User: The target is the ribosome-associated protein YjgA from Piscirickettsia.

Target sequence: MQEDNEFDYKSKSQVKRELLEITVIAEQLILLTEIQIKKIPLADHILAQVAKGRKLSKIARKRHIQYVSKLLRNEDNLSEIIGAFEKIRK

Starting minibinder: QPTPAQRQRAYERLSLLFKIRKIYLIILYSEYLASVAEHGGETPDSRALREYVMAGRVDGQRAFRNDLIRNGFSEAEADEIVRRAAAQ

Modelled complex:
Amino acid sequence: MQEDNEFDYKSKSQVKRELLEITVIAEQLILLTEIQIKKIPLADHILAQVAKGRKLSKIARKRHIQYVSKLLRNEDNLSEIIGAFEKIRK
Amino acid sequence: QPTPAQRQRAYERLSLLFKIRKIYLIILYSEYLASVAEHGGETPDSRALREYVMAGRVDGQRAFRNDLIRNGFSEAEADEIVRRAAAQ
């Protein structure tokens, strides 16, 4: 889902960069261990999608990461998710 | 002039975007270090990655600062906010 531009008038390249950045984080979520993922306050439906992603083939997984990225962008607690992930990465 | 509530919402949103970019650049830097370890030094590709990361850090801080000012923060306030966020 594309964000509404209520505050500013972002360039096309800025929007593309922001989408890429969160998608890379979504990919990292799928690569986390069970112990690590428990530290991140993910909703159950997103946890299910992370688990599904671990089982997918390389090609299907790439497509699935885009879907997880969309779910993350729409989460009300995205700030908490990012903060918890940052603690894991240091 | 934005209200205190509007400034707070802008601060929260802009801080989140900056943190996401910071984490993204940390991930890329880890890839750089892994490449250096694997190849016993920089390759043209890993050098380009390092340069991209360093430029992205500067650009990210500049963009955050400018966006804060655009949303009603003084230069002094913006500088301090960026400094704290970068140090986390």
């Amino acid at each position: 889902m594309q964000e509404d531009n209520e505050f500013d008038y972002k360039s096309k390249s800025q929007v593309k960069r922001e989408l890429l950045e969160i998608t890379v984080i979504a990919e990292q979520l799928i690569l986390l261990t069970e112990i690590q993922i428990k530290k991140i306050p993910l909703a159950d439906h997103i946890l299910a999608q992370v688990a599904k992603g671990r089982k997918l083939s390389k090609i299907a997984r790439k497509r699935h990461i885009q879907y997880v990225s969309k779910l993350l962008r729409n989460e009300d607690n995205l700030s908490e998710i990012i903060g918890a992930f940052e603690k894991i990465r240091k | 002039q934005p209200t205190p509530a509007q400034r707070q919402r802008a601060y929260e949103r802009l801080s989140l975007l900056f943190k996401i970019r910071k984490i993204y650049l940390i991930i890329l830097y880890s890839e750089y270090l892994a490449s250096v370890a694997e190849h016993g030094g920089e390759t043209p590709d890993s050098r380009a990655l390092r340069e991209y990361v360093m430029a992205g850090r500067v650009d990210g801080q500049r963009a955050f600062r400018n966006d804060l000012i655009r949303n009603g923060f003084s230069e002094a306030e913006a500088d301090e906010i960026v400094r704290r966020a970068a140090a986390q």

Model: All structures and rankings here come from computed predictions, with no affinities measured.

User: How does the first trial fare, with Gln1His and Ile23Leu in the binder?

Model: It ranks better, and both mutations carry forward. On the binder's first helix, Leu23 keeps isoleucine's contacts with target Ile25, Phe85 and Glu86 and adds Ile82, perhaps fitting this largely hydrophobic patch better. Loop position 1 has no steady contact either way, though neither mutation is tested alone.

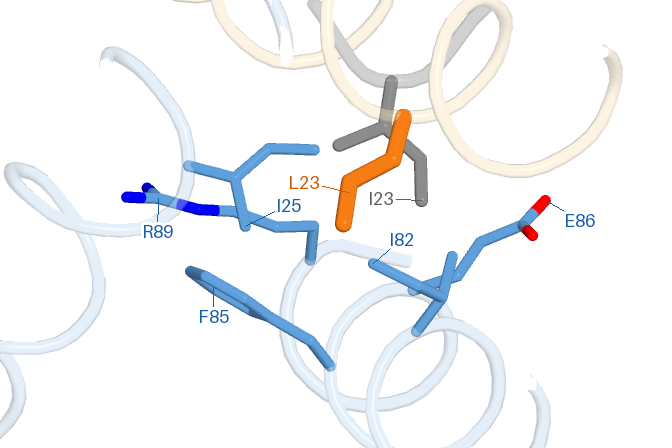
Ile23Leu, with the old side chain gray, the new one orange, and target Ile25, Ile82, Phe85, Glu86 and Arg89 blue. These views use one predicted model apiece and draw its polar contacts as dashes; the text counts only contacts that most of the models share.

User: What about Arg21Ser with Gln88Arg?

Model: Predicted affinity decreases sharply, and no reliable pose emerges. Binder Arg21 lies against target Arg17 and forms a salt bridge with target Glu21, which short, neutral serine cannot replace. The binder's terminal Gln88 only grazes the target.

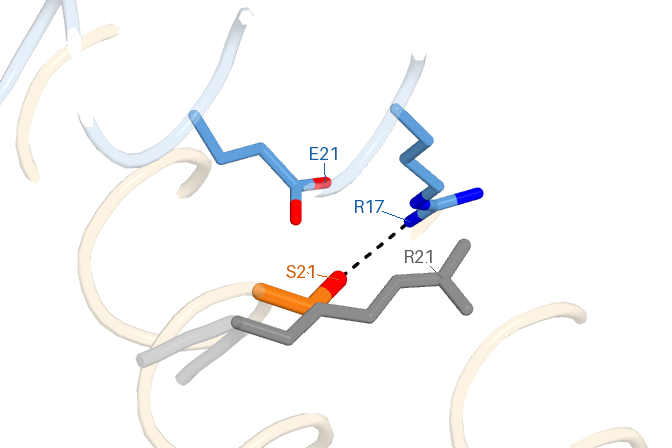
Arg21Ser beside target Arg17 and Glu21.

User: And Arg13Pro with Tyr24His?

Model: This ranks far worse, with the binder's placement uncertain. Histidine may cover target Glu21 and Val24 less well than tyrosine does. Binder Arg13 has no steady contact, but proline could disrupt its helix.

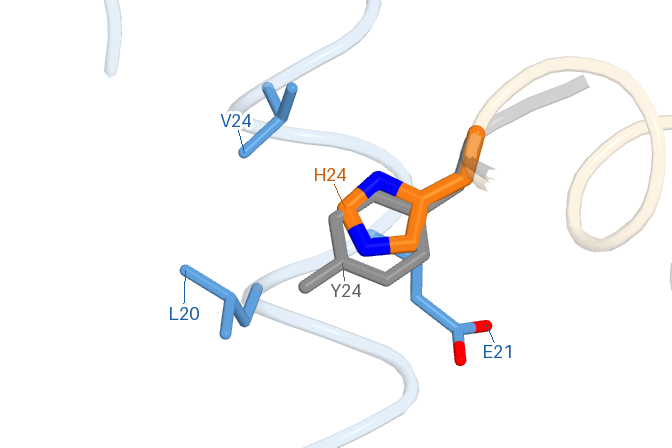
Tyr24His, overlaid on the earlier pose, near target Leu20, Glu21 and Val24.

User: What happens with Arg21Met and Lys22Glu?

Model: The ranking falls steeply. There is no dependable structure, but the original residues form salt bridges with target Glu21 and Glu86, respectively. Methionine lacks the charge, and glutamate could repel Glu86.

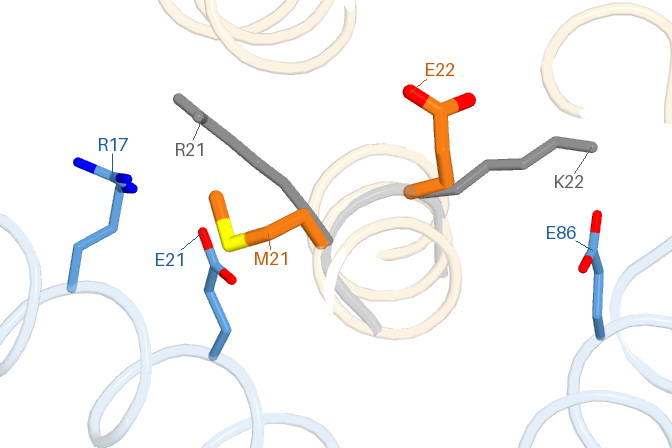
Arg21Met and Lys22Glu, overlaid on the earlier pose, with target Arg17, Glu21 and Glu86.

User: How about Leu23Ser and Gln88Tyr?

Model: They rank much worse and leave the complex unresolved. Small, polar serine probably gives up leucine's packing against target Ile25, Ile82 and Phe85, although the terminal tyrosine may also matter.

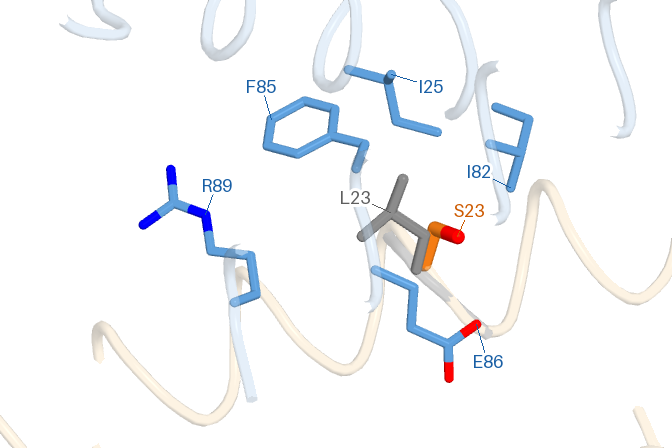
Leu23Ser, placed in the earlier pose, facing target Ile25, Ile82 and Phe85.

User: What do Leu23Trp and Ile27Trp do?

Model: Predicted affinity decreases greatly, with no convincing pose. These binder positions sit a helical turn apart, both touching target Ile25, with Ile27 also reaching target Gln28. Two tryptophans may be too bulky to share that surface.

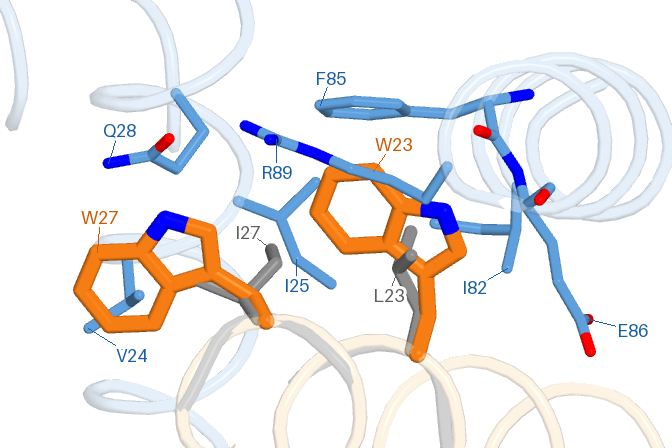
Leu23Trp and Ile27Trp, placed in the earlier pose, near target Ile25, Gln28, Ile82 and Phe85.

User: And Leu16Tyr with Arg21Trp?

Model: That pair ranks far worse and cannot be placed reliably. Tyrosine may crowd the spot where binder Leu16 meets target Leu78 and Ser79, while tryptophan cannot keep the salt bridge to target Glu21.

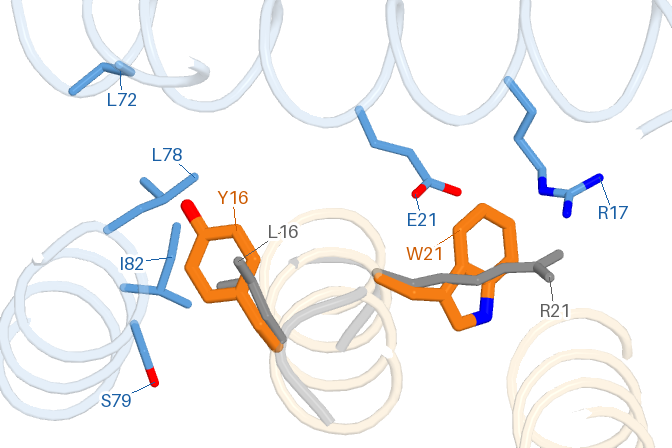
Leu16Tyr and Arg21Trp, overlaid on the earlier pose, with target Arg17, Glu21, Leu78 and Ser79.

User: How does the trial of Lys19Thr and Ile27Asn go?

Model: It brings a large decrease in predicted affinity. The pose is uncertain, but threonine may be too short for lysine's hydrogen bond to target Ser79, and polar asparagine may pack poorly where isoleucine meets target Ile25 and Gln28.

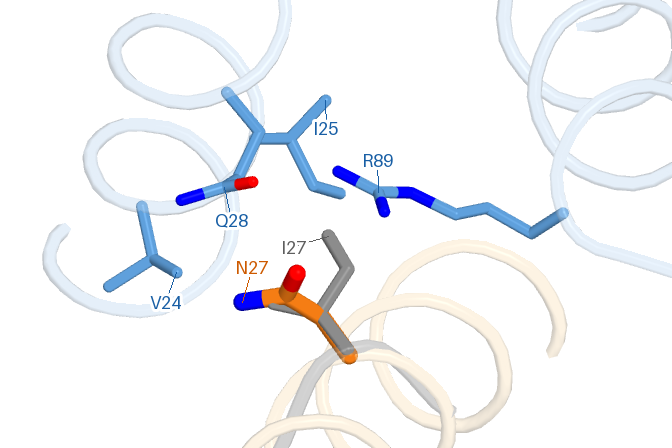
Ile27Asn, set in the earlier pose, near target Val24, Ile25, Gln28 and Arg89.

User: What about Lys22Tyr and Tyr24Met?

Model: The variant ranks much worse, without a trustworthy structure. Replacing lysine removes the charge that pairs with target Glu86, and flexible methionine may be a poor substitute for the ring lying against target Glu21 and Val24.

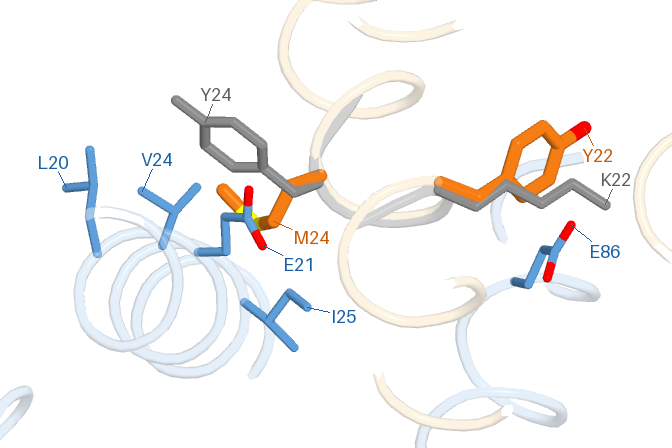
Lys22Tyr and Tyr24Met, set in the earlier pose, with target Glu21, Val24 and Glu86.

User: And Leu23Tyr with Gln88Lys?

Model: Predicted affinity drops steeply, and no clear binding mode appears. Tyrosine's large ring and hydroxyl may not fit leucine's place among target Ile25, Ile82 and Phe85. The terminal lysine's effect cannot be separated out.

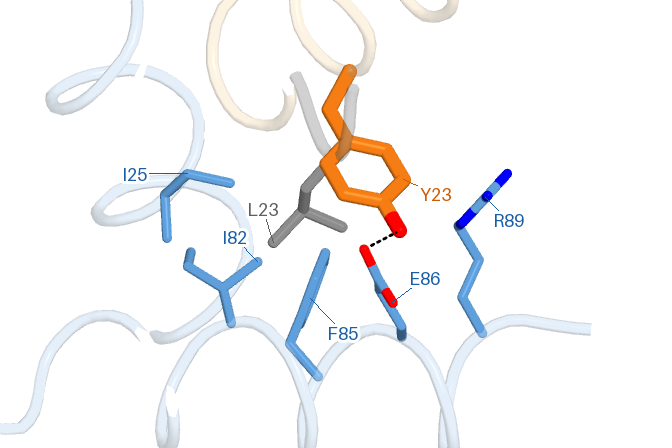
Leu23Tyr beside target Ile25, Ile82 and Phe85.

User: How do Ile20Leu and Leu23Met fare?

Model: They rank far worse, although both stay hydrophobic. Binder Ile20 rests against target Glu21, Ile22 and Ile82, sharing Ile82 with binder Leu23. Side-chain shape may matter here, but no reliable pose shows how.

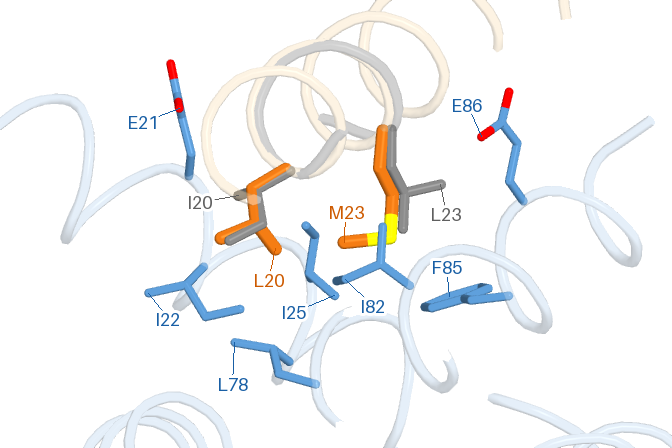
Ile20Leu and Leu23Met, overlaid on the earlier pose, among target Ile22, Ile25, Ile82 and Phe85.

User: What about Arg21His and Lys22Arg?

Model: This ranks worse, so the first trial's variant remains the best design so far. Histidine hydrogen-bonds to target Glu21 but loses the salt bridge. Binder Arg22 keeps the bridge to target Glu86 while sitting near the like charge of target Lys90. Either change could contribute.

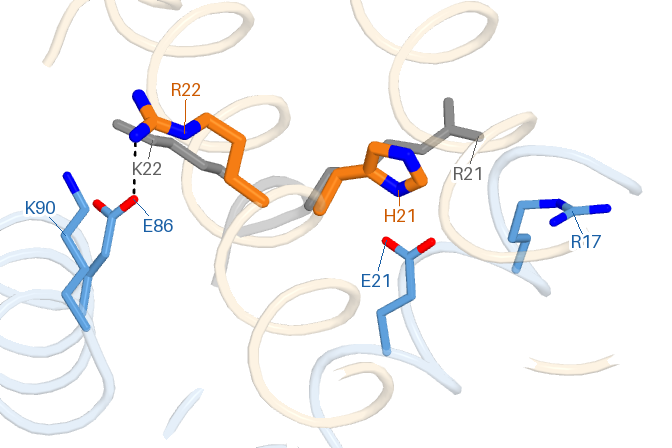
Arg21His and Lys22Arg with target Arg17, Glu21, Glu86 and Lys90.

User: And Lys19Arg with Ile26Ser?

Model: Predicted affinity increases, making this the best design so far. Binder Arg19 keeps lysine's hydrogen bond to target Ser79, and also bonds to that residue's backbone, touches Ile82 and forms a salt bridge with Glu86. Binder Ser26 trades packing on target Glu86 for hydrogen bonds to Arg89. Together these gains seem to outweigh binder Lys22 losing its bridge to Glu86.

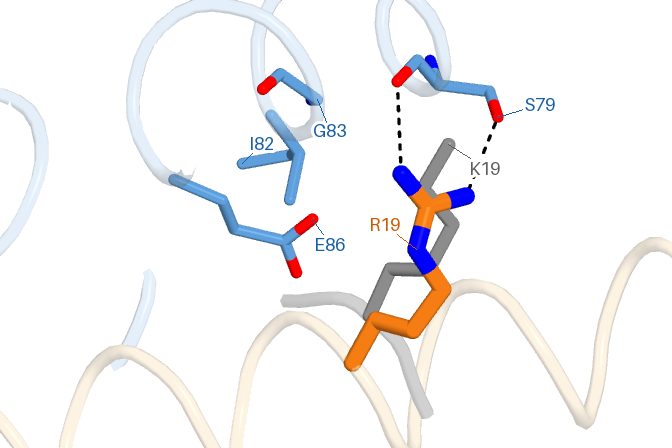
Lys19Arg beside target Ser79, Ile82, Gly83 and Glu86.

User: What happens with Leu17His and Arg19Pro?

Model: The design ranks far worse and has no dependable pose. Proline cannot make arginine's links to target Ser79 and Glu86 and probably distorts the helix. Histidine may also disturb leucine's contact with target Glu18.

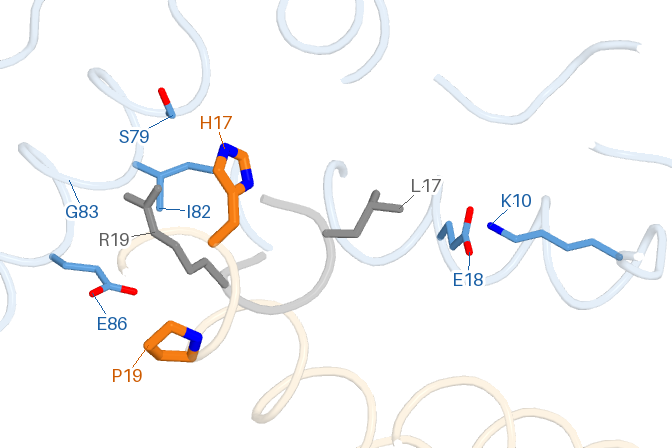
Leu17His and Arg19Pro with target Glu18, Ser79, Ile82 and Glu86.

User: How about Arg13Asp and Arg70Met?

Model: Predicted affinity decreases, so neither is kept. Aspartate removes a positive charge near target Lys10 and touches target Tyr9. On the binder's second helix, methionine loses arginine's faint contact with target Phe7 and Tyr9. Packing is both gained and lost elsewhere, and the contacts do not clearly explain the result.

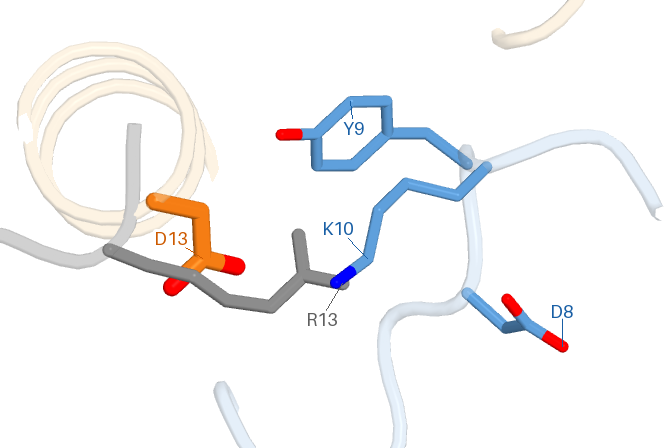
Arg13Asp near target Asp8, Tyr9 and Lys10.

User: And Leu17Arg with Ala63Asp?

Model: The pair ranks better and carries forward. Binder Arg17 keeps leucine's packing against target Glu18 and adds a salt bridge to it. On the second helix, where alanine has no steady contact, binder Asp63 pairs with the target's own Arg17. Both matched charges plausibly help, in unknown shares.

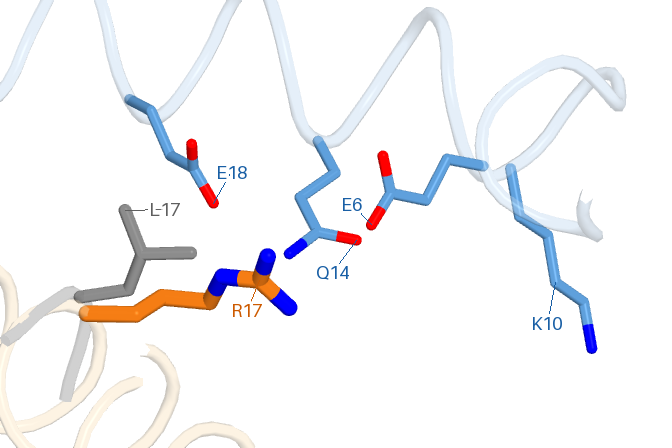
Leu17Arg near target Glu6, Lys10, Gln14 and Glu18.

User: What do Leu16Thr and Leu23Tyr do?

Model: They decrease predicted affinity sharply, leaving the placement uncertain. Threonine is shorter and less suited to a helix than the leucine now touching target Ser79 and Ile82. Tyrosine may again crowd target Ile25, Ile82 and Phe85.

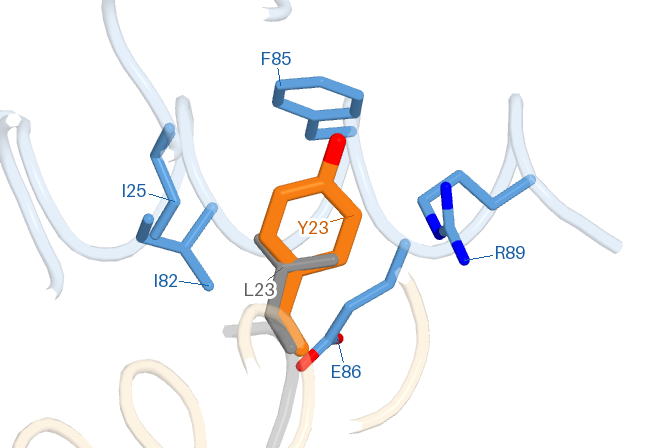
Leu23Tyr, overlaid on the earlier pose, facing target Ile25, Ile82 and Phe85.

User: Which design is best overall?

Model: The one carrying Gln1His, Leu17Arg, Lys19Arg, Ile23Leu, Ile26Ser and Ala63Asp. It ranks far better than the start, and its interface is predicted with confidence.

Final sequence: HPTPAQRQRAYERLSLRFRIRKLYLSILYSEYLASVAEHGGETPDSRALREYVMAGRVDGQRDFRNDLIRNGFSEAEADEIVRRAAAQ

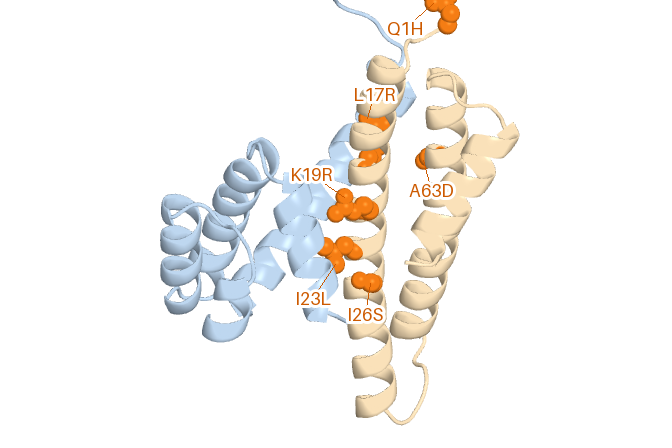
The final complex, with the target pale blue, the binder pale orange and side chains that differ from the start as orange spheres.

User: What does this target want from a binder?

Model: The predictions favor a helix with a closely fitted hydrophobic face. Binder Leu16, Ile20, Leu23 and Ile27 together cover target Ile22, Val24, Ile25, Ile82 and Phe85, while binder Tyr24 lies across target Leu20, Glu21 and Val24.

Around that face, they favor arginines at binder positions 17, 19 and 21, paired with target Glu18, Glu86 and Glu21, respectively. Binder Asp63 complements target Arg17, and serines at binder positions 26 and 30 hydrogen-bond to target Arg89.

They disfavor aromatic or small polar residues at binder positions 23 and 27, proline in the first helix, and replacing binder Arg21 or Tyr24. Even conservative hydrophobic swaps can rank poorly. Because the mutations come in pairs, these preferences for single positions remain inferences.